# Nanobody edits against ribosomal RNA large subunit methyltransferase H

Target sequence: MRVEILMVGKYTDKPYRELVDEYLGRCRGRLAVSVVHCRDEAEIRRRIENAERVVALDERGKVLDSMKFAGWISGILRSGLNKLVICLGPSAGLAADIKAAAHEKLALSSFTLNHQLALLVLAEQLYRGLSILAGEPYHKA

Starting nanobody, numbered sequentially along the chain: QVQLVETGGGLVQPGGSLRLSCTASGFTISNKAMTWYRQAPGKQRELVAVILPGGSVANYTDSVRGRFTISRDNTKNMVYLQMNSLKPEDTAVYYCNVLFSDSWGQGTQVTVSS

Structure prediction before any mutation:
Amino acid sequence: MRVEILMVGKYTDKPYRELVDEYLGRCRGRLAVSVVHCRDEAEIRRRIENAERVVALDERGKVLDSMKFAGWISGILRSGLNKLVICLGPSAGLAADIKAAAHEKLALSSFTLNHQLALLVLAEQLYRGLSILAGEPYHKA
Amino acid sequence: QVQLVETGGGLVQPGGSLRLSCTASGFTISNKAMTWYRQAPGKQRELVAVILPGGSVANYTDSVRGRFTISRDNTKNMVYLQMNSLKPEDTAVYYCNVLFSDSWGQGTQVTVSS
Repeated sequence: MRVEILMVGKYTDKPYRELVDEYLGRCRGRLAVSVVHCRDEAEIRRRIENAERVVALDERGKVLDSMKFAGWISGILRSGLNKLVICLGPSAGLAADIKAAAHEKLALSSFTLNHQLALLVLAEQLYRGLSILAGEPYHKA
Repeated sequence: QVQLVETGGGLVQPGGSLRLSCTASGFTISNKAMTWYRQAPGKQRELVAVILPGGSVANYTDSVRGRFTISRDNTKNMVYLQMNSLKPEDTAVYYCNVLFSDSWGQGTQVTVSS
């Protein structure tokens, strides 16, 4: 199972990039997660056009707490999918047609997050969800 | 030749219903996400609905959610838009397309007028 996180542009702030890489690195062996920095939304459209499963991160999407998010990850891992694509929009949000192409819409938080922080939160929650599923002590709240 | 033909438009009173049909030829829609767009006079073309391959997931623009239903029949190579509770704001030319395609047919006119 592979997860590709698509986002427009690059996160330029080194502390965010390093933390994202750290959390995604911790997922290795259980979930192969990578970030694809797309030039524009046209590249997102090309990558999701024939994708097996697409999730859009949208603040109006379904909000999950960490336990429900772990359950969602469990469902994805049991689904038999080869690849999951997660679209992370720019500050103005994903275009309507990209969101409409998604199989699901999720929100990371009831708060509005900038896109670099949203990427970090997603990376951390993916790792936390895997830890919950494995019964590991990372998740304490 | 690859072609999408929209039919079923017409004049209807507010609160009325219409069903639009889209017939695809020259390609098979079964593995493609299919869309309806509309263009009102003086406005840009806007997304109305998307139905994903397999037909189990459909997404709608907010202004039509709960009133319009997109569906597909892959064996007939057709896409439909059931429009209920029509409002004057729904007056537009309606176009069927493959998601992300920029090739447009002639569309079908829907006019909602008292």

All structures and effects on binding were computed by a structure prediction model, not measured.

## The CDR3 loop

The first mutant changed binder Phe100 to His. The phenyl ring had rested against target Arg45, Ile48, Glu49 and Asp97. Following the edit, the complex was predicted to be far less stable than with the starting design, which remained the incumbent. No reliable pose emerged, but the more polar imidazole may have been a poor match for Ile48 and the aliphatic parts of the charged side chains.

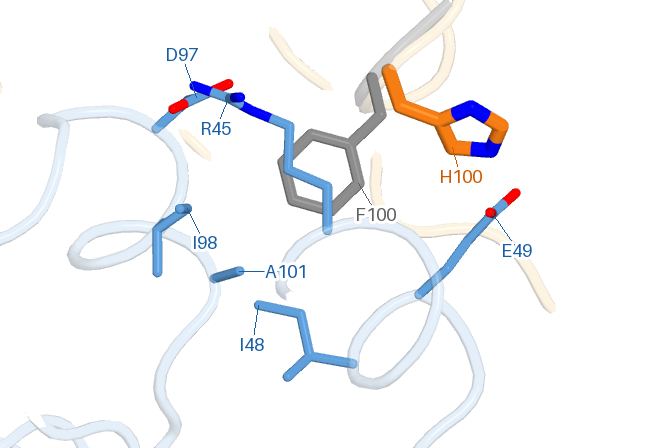
Phe100 to His overlaid on the earlier pose, with the old side chain gray, the new one orange, and target residues including Arg45, Ile48 and Asp97 blue. The close-ups each come from a single predicted structure, whose polar contacts are dashed; some don't hold up in repeat predictions, and the text doesn't count them.

Next door, binder Leu99 to His replaced a side chain that touched target Ala101. Given this edit, the model expected greatly diminished binding. It could not place the mutant with confidence; a polar ring plausibly suited the alanine methyl group less well than leucine did.

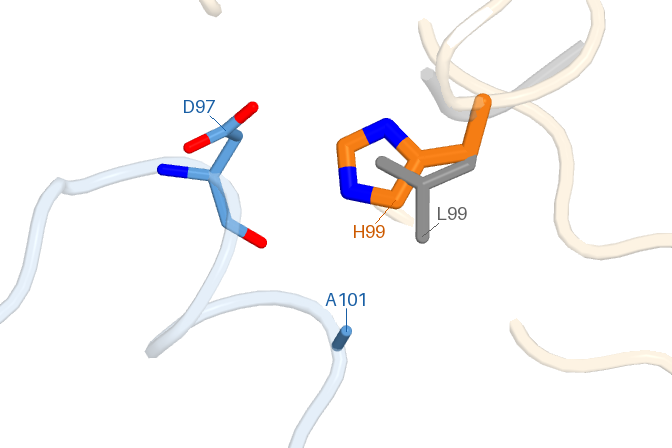
Leu99 to His overlaid on the earlier pose, beside target Asp97 and Ala101.

## CDR2 and CDR3 together

One mutant combined binder Leu52 to Tyr, Asn59 to Val, Leu99 to Ile and Phe100 to Tyr. Alongside the CDR3 contacts above, Leu52 had lain against target Ala101 and His103, while Asn59 had hydrogen-bonded to target Lys105 and the backbone of Ala100 and Ala102. The predicted advantage went to the incumbent by a wide margin. The mutant had no dependable pose. Valine could not have kept the amide's hydrogen bonds, but no single edit could be blamed.

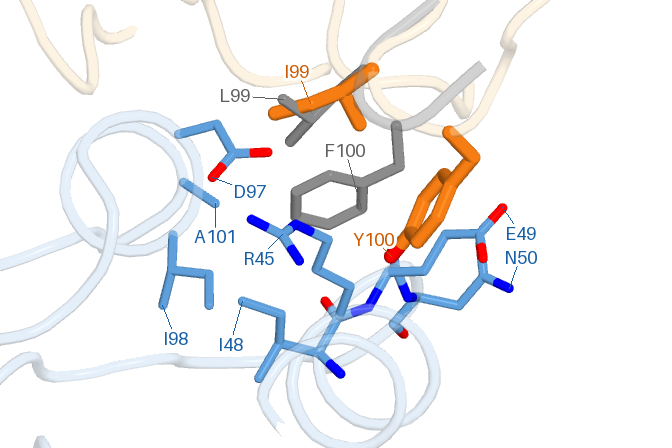
Phe100 to Tyr and Leu99 to Ile overlaid on the earlier pose, near target Ile48, Glu49, Asp97 and Ala101.

Another combined binder Val50 to Gly, Val57 to Phe, Asn59 to Leu and Phe100 to Ile. Val50 had touched target Ala100, Val57 had grazed target Ala102 and His103, and the other two had made the contacts already described. Predicted binding fell far below the incumbent's. The pose was uncertain, and the loss of the amide, the loss of the ring or either valine edit could have contributed.

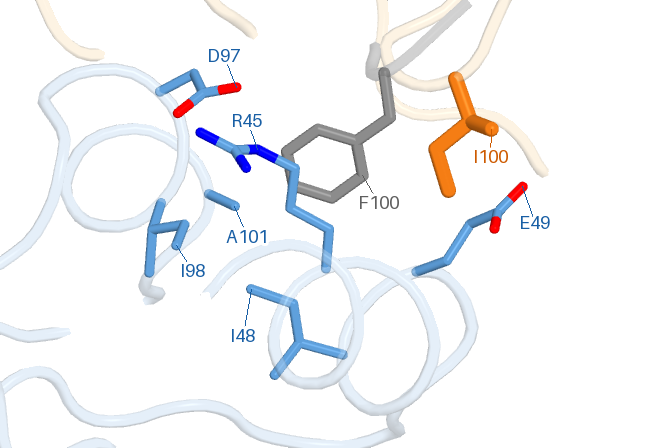
Phe100 to Ile overlaid on the earlier pose, facing target Arg45, Ile48, Glu49 and Asp97.

## Individual side chains in CDR2 and CDR3

Binder Val57 to Ile enlarged the CDR2 residue that only just reached target Ala102 and His103. The modelled complex became more stable, and this mutant became the incumbent. Ile57 settled against target His103, and binder Phe100 gained contact with target Ile98. The added carbon probably closed a small gap while preserving valine's branched shape.

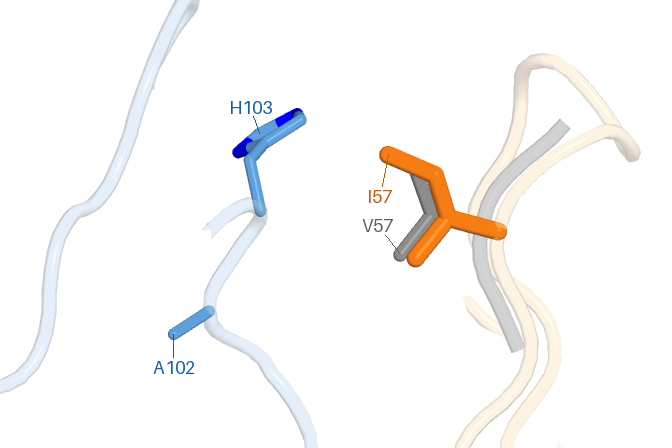
Val57 to Ile, beside target Ala102 and His103.

On that background, binder Phe100 to Tyr added a hydroxyl to the ring lying among target Arg45, Ile48, Glu49, Asp97 and Ile98. The model expected much weaker binding. It found no trustworthy pose, perhaps because the hydroxyl lacked room or a hydrogen-bond partner.

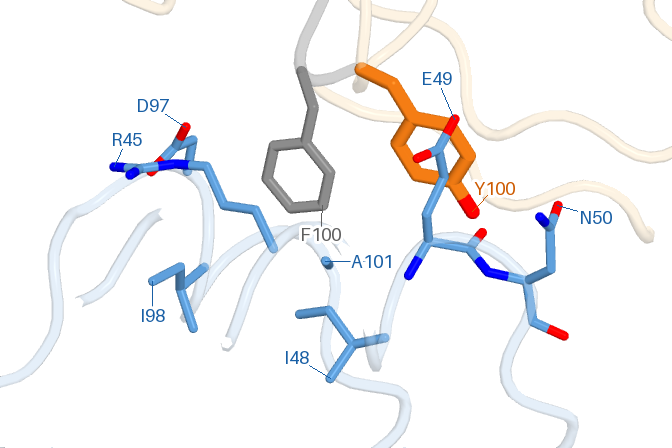
Phe100 to Tyr overlaid on the earlier pose, among target Arg45, Ile48, Glu49, Asp97 and Ile98.

Binder Leu52 to Arg put a positive charge where leucine had met target Ala101 and His103. In predicted binding, the incumbent held a large advantage. Arg52 still touched His103 and formed hydrogen bonds to the target backbone at Ala51 and Ala101. Those bonds may not have repaid the cost of stripping water from a charged group.

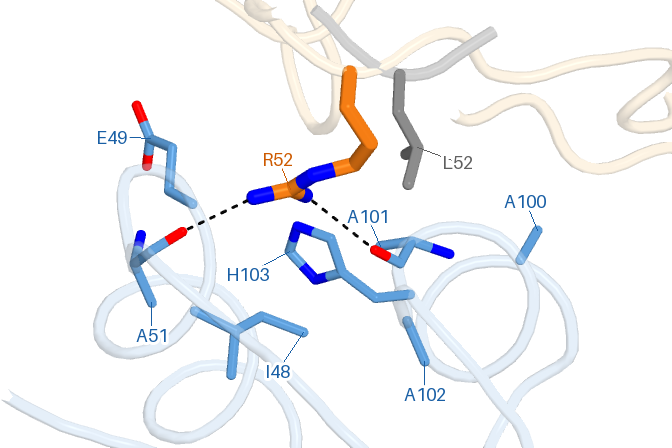
Leu52 to Arg, with target residues including Ala51, Ala101 and His103.

Binder Val50 to Ala trimmed a CDR2 side chain that rested on target Ala100. Predicted binding went up, and the edit joined Ile57 in the incumbent. Ala50 kept the contact, and binder Leu99 now reached target Asp97. A smaller residue may have let the surfaces sit closer together.

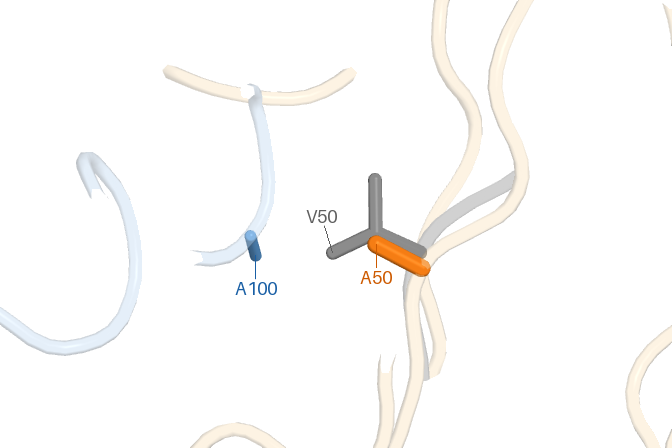
Val50 to Ala, opposite target Ala100.

Binder Phe100 to Ala removed the ring, whose contacts by now also included target Ala101. The complex was computed to be less stable, though the drop was milder than for His or Tyr. In a shifted pose, the alanine touched target Arg45, Arg46 and Glu49, and its backbone hydrogen-bonded to Glu49. Binder Lys32 formed a salt bridge with target Glu49, and binder Tyr37 hydrogen-bonded to target Asp97, while binder Asn59 lost its bond to target Ala102. The rearrangement may have partly compensated for the missing ring.

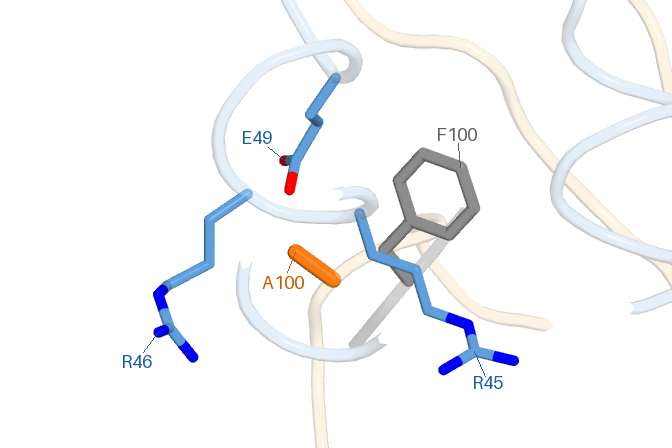
Phe100 to Ala, with the earlier binder overlaid on the new pose near target Arg45, Arg46 and Glu49.

Binder Leu52 to Pro again altered the contact with target Ala101 and His103. The model expected sharply diminished binding and gave no reliable pose. Proline probably lacked leucine's nonpolar reach and may also have strained the CDR2 backbone.

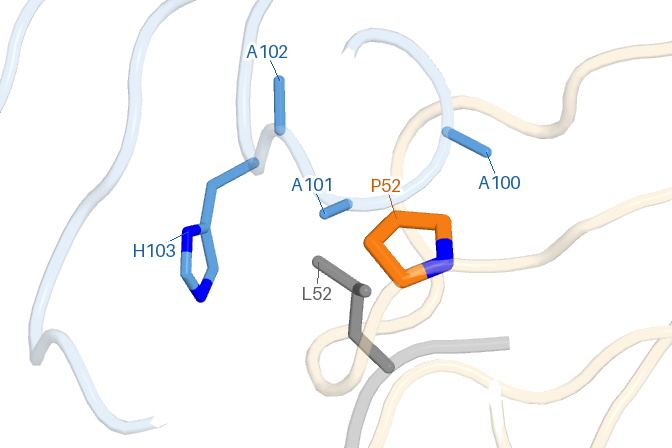
Leu52 to Pro, beside target Ala100 through His103.

Binder Phe100 to Ile, this time alone, put a branched side chain in place of the ring nestled against target Ile48, Ile98 and their neighbors. The prediction strongly favored the incumbent. The mutant could not be placed confidently, suggesting that hydrophobicity was not enough without phenylalanine's flat shape and length.

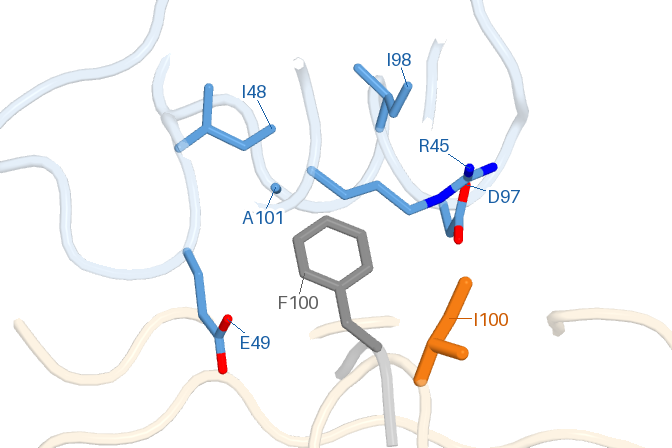
Phe100 to Ile overlaid on the earlier pose, near target Ile48, Asp97, Ile98 and Ala101.

Binder Asn59 to Gln lengthened the side chain that hydrogen-bonded to the target backbone at Ala100 and Ala102. Predicted binding went down against the incumbent. Gln59 kept those bonds and added others to target Lys105 and the backbone of Lys99, so the contacts did not explain the loss.

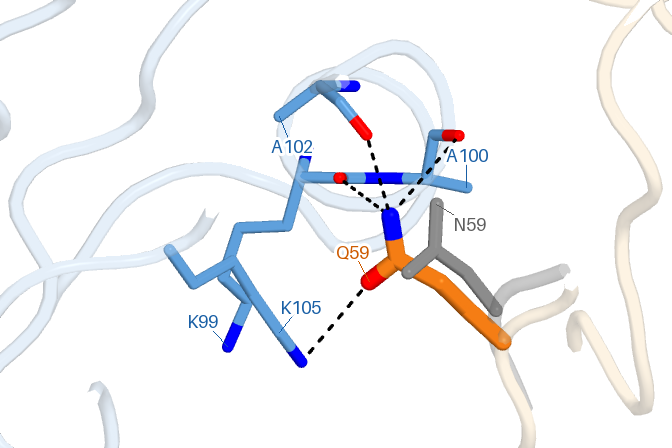
Asn59 to Gln, with target Lys99, Ala100, Ala102 and Lys105.

Binder Leu52 to Glu brought a negative charge to the position facing target Ala101 and His103. Following the edit, the modelled complex was far less stable. Its pose was unresolved, but together with Arg and Pro, the result suggested that this spot preferred an uncharged side chain of leucine's shape.

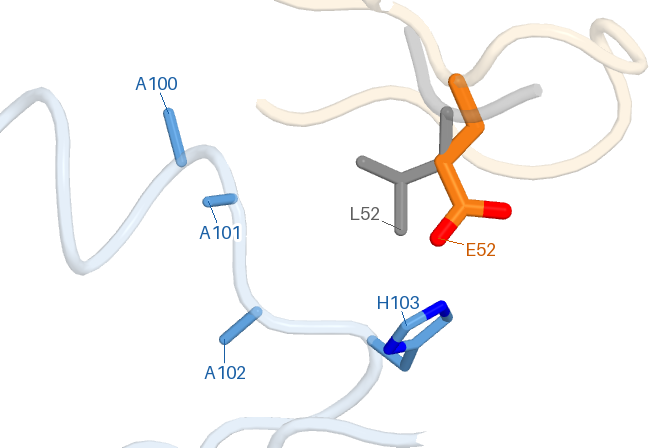
Leu52 to Glu, beside target Ala100 through His103.

## The CDR1 and CDR2 rim

Binder Ser30 to Tyr, Ala33 to Leu, Pro53 to Arg and Ala58 to Thr came together, all at positions without a lasting target contact. Predicted binding was roughly a tie, and the incumbent stayed. Leu33 met target Ala101, while Arg53 lay against target Asn50 and hydrogen-bonded to it and to the backbone of Glu49. Binder Leu47 lost touch with target Ala96, so gains and losses may have cancelled.

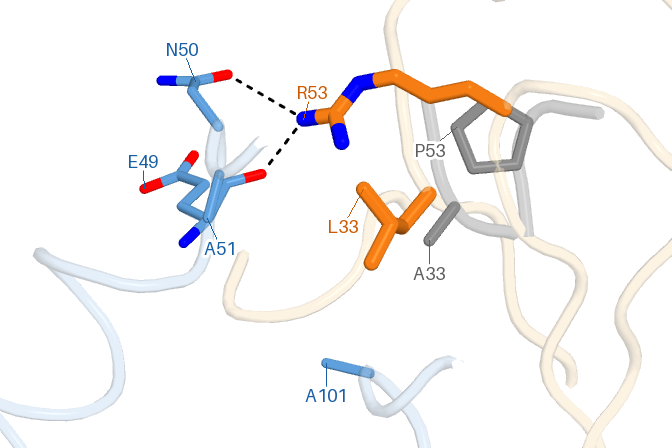
Pro53 to Arg and Ala33 to Leu, with target Glu49, Asn50, Ala51 and Ala101.

Binder Ser30 to Asn, Ala33 to Asn, Pro53 to Arg and Gly55 to Thr likewise replaced residues that had no consistent hold on the target. Predicted binding rose, making this mutant the incumbent. Arg53 leaned on target Asn50 and hydrogen-bonded to the backbone of Asn50 and Ala51. Binder Asn33 skimmed target Glu49 and Ala101, while Asn30 and Thr55 found no regular partner. Binder Leu47 lost contact with target Ala96, as did binder Phe100 with target Ala101. The new backbone bonds may have helped, but Arg53 had also appeared in the tie, and no edit could be credited alone.

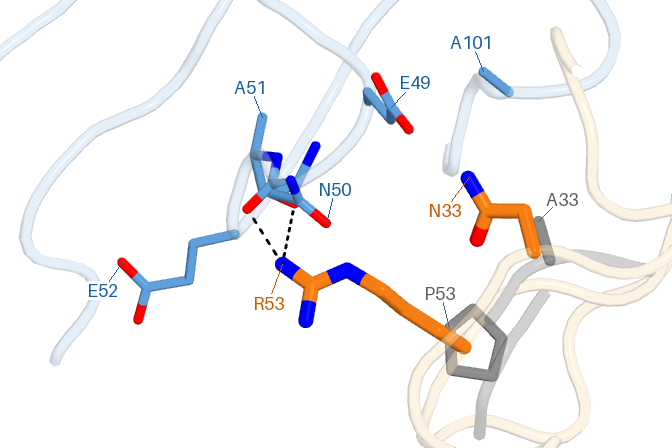
Pro53 to Arg and Ala33 to Asn, with target Glu49 through Glu52 and Ala101.

## The whole interface

That last mutant was the best overall, with far better predicted binding than the start. It carried Ser30 to Asn, Ala33 to Asn, Val50 to Ala, Pro53 to Arg, Gly55 to Thr and Val57 to Ile, and its interface was modelled with confidence.

Final nanobody: QVQLVETGGGLVQPGGSLRLSCTASGFTINNKNMTWYRQAPGKQRELVAAILRGTSIANYTDSVRGRFTISRDNTKNMVYLQMNSLKPEDTAVYYCNVLFSDSWGQGTQVTVSS

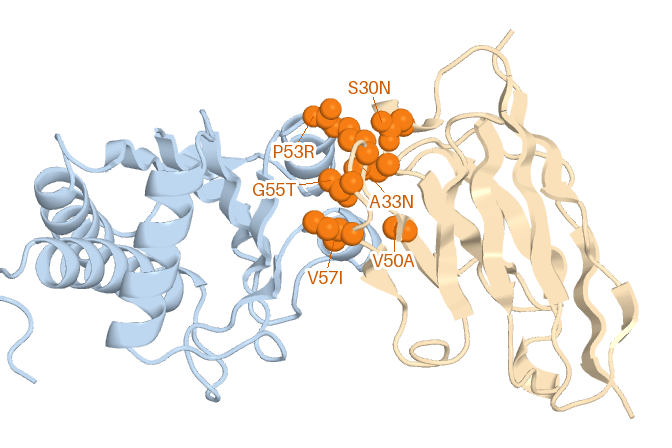
The final complex, with the target pale blue, the binder pale orange and side chains that differ from the start as orange spheres.

The predictions favored a nonpolar core on the binder: Phe100 against target Arg45, Ile48, Glu49, Asp97 and Ile98; Leu99 against target Asp97 and Ala101; and Leu52 against target Ala101 and His103. Small size adjustments helped nearby, with Ile preferred to Val at binder position 57 and Ala to Val at 50.

Around that core, the favored design had binder Asn59 bonding to the target backbone at Ala100 and Ala102, and binder Arg53, which arrived with other rim edits, doing so at Asn50 and Ala51. In the framework, Leu47 touched target Ala100 and Asp62 formed a salt bridge with target Arg60, though neither was varied.

The predictions argued against His, Tyr, Ile or Ala at binder position 100, charge or proline at 52, His at 99 and a longer amide at 59. Extra hydrogen bonds alone did not ensure better predicted binding, and the model favored keeping the core side chains while adjusting the fit around them.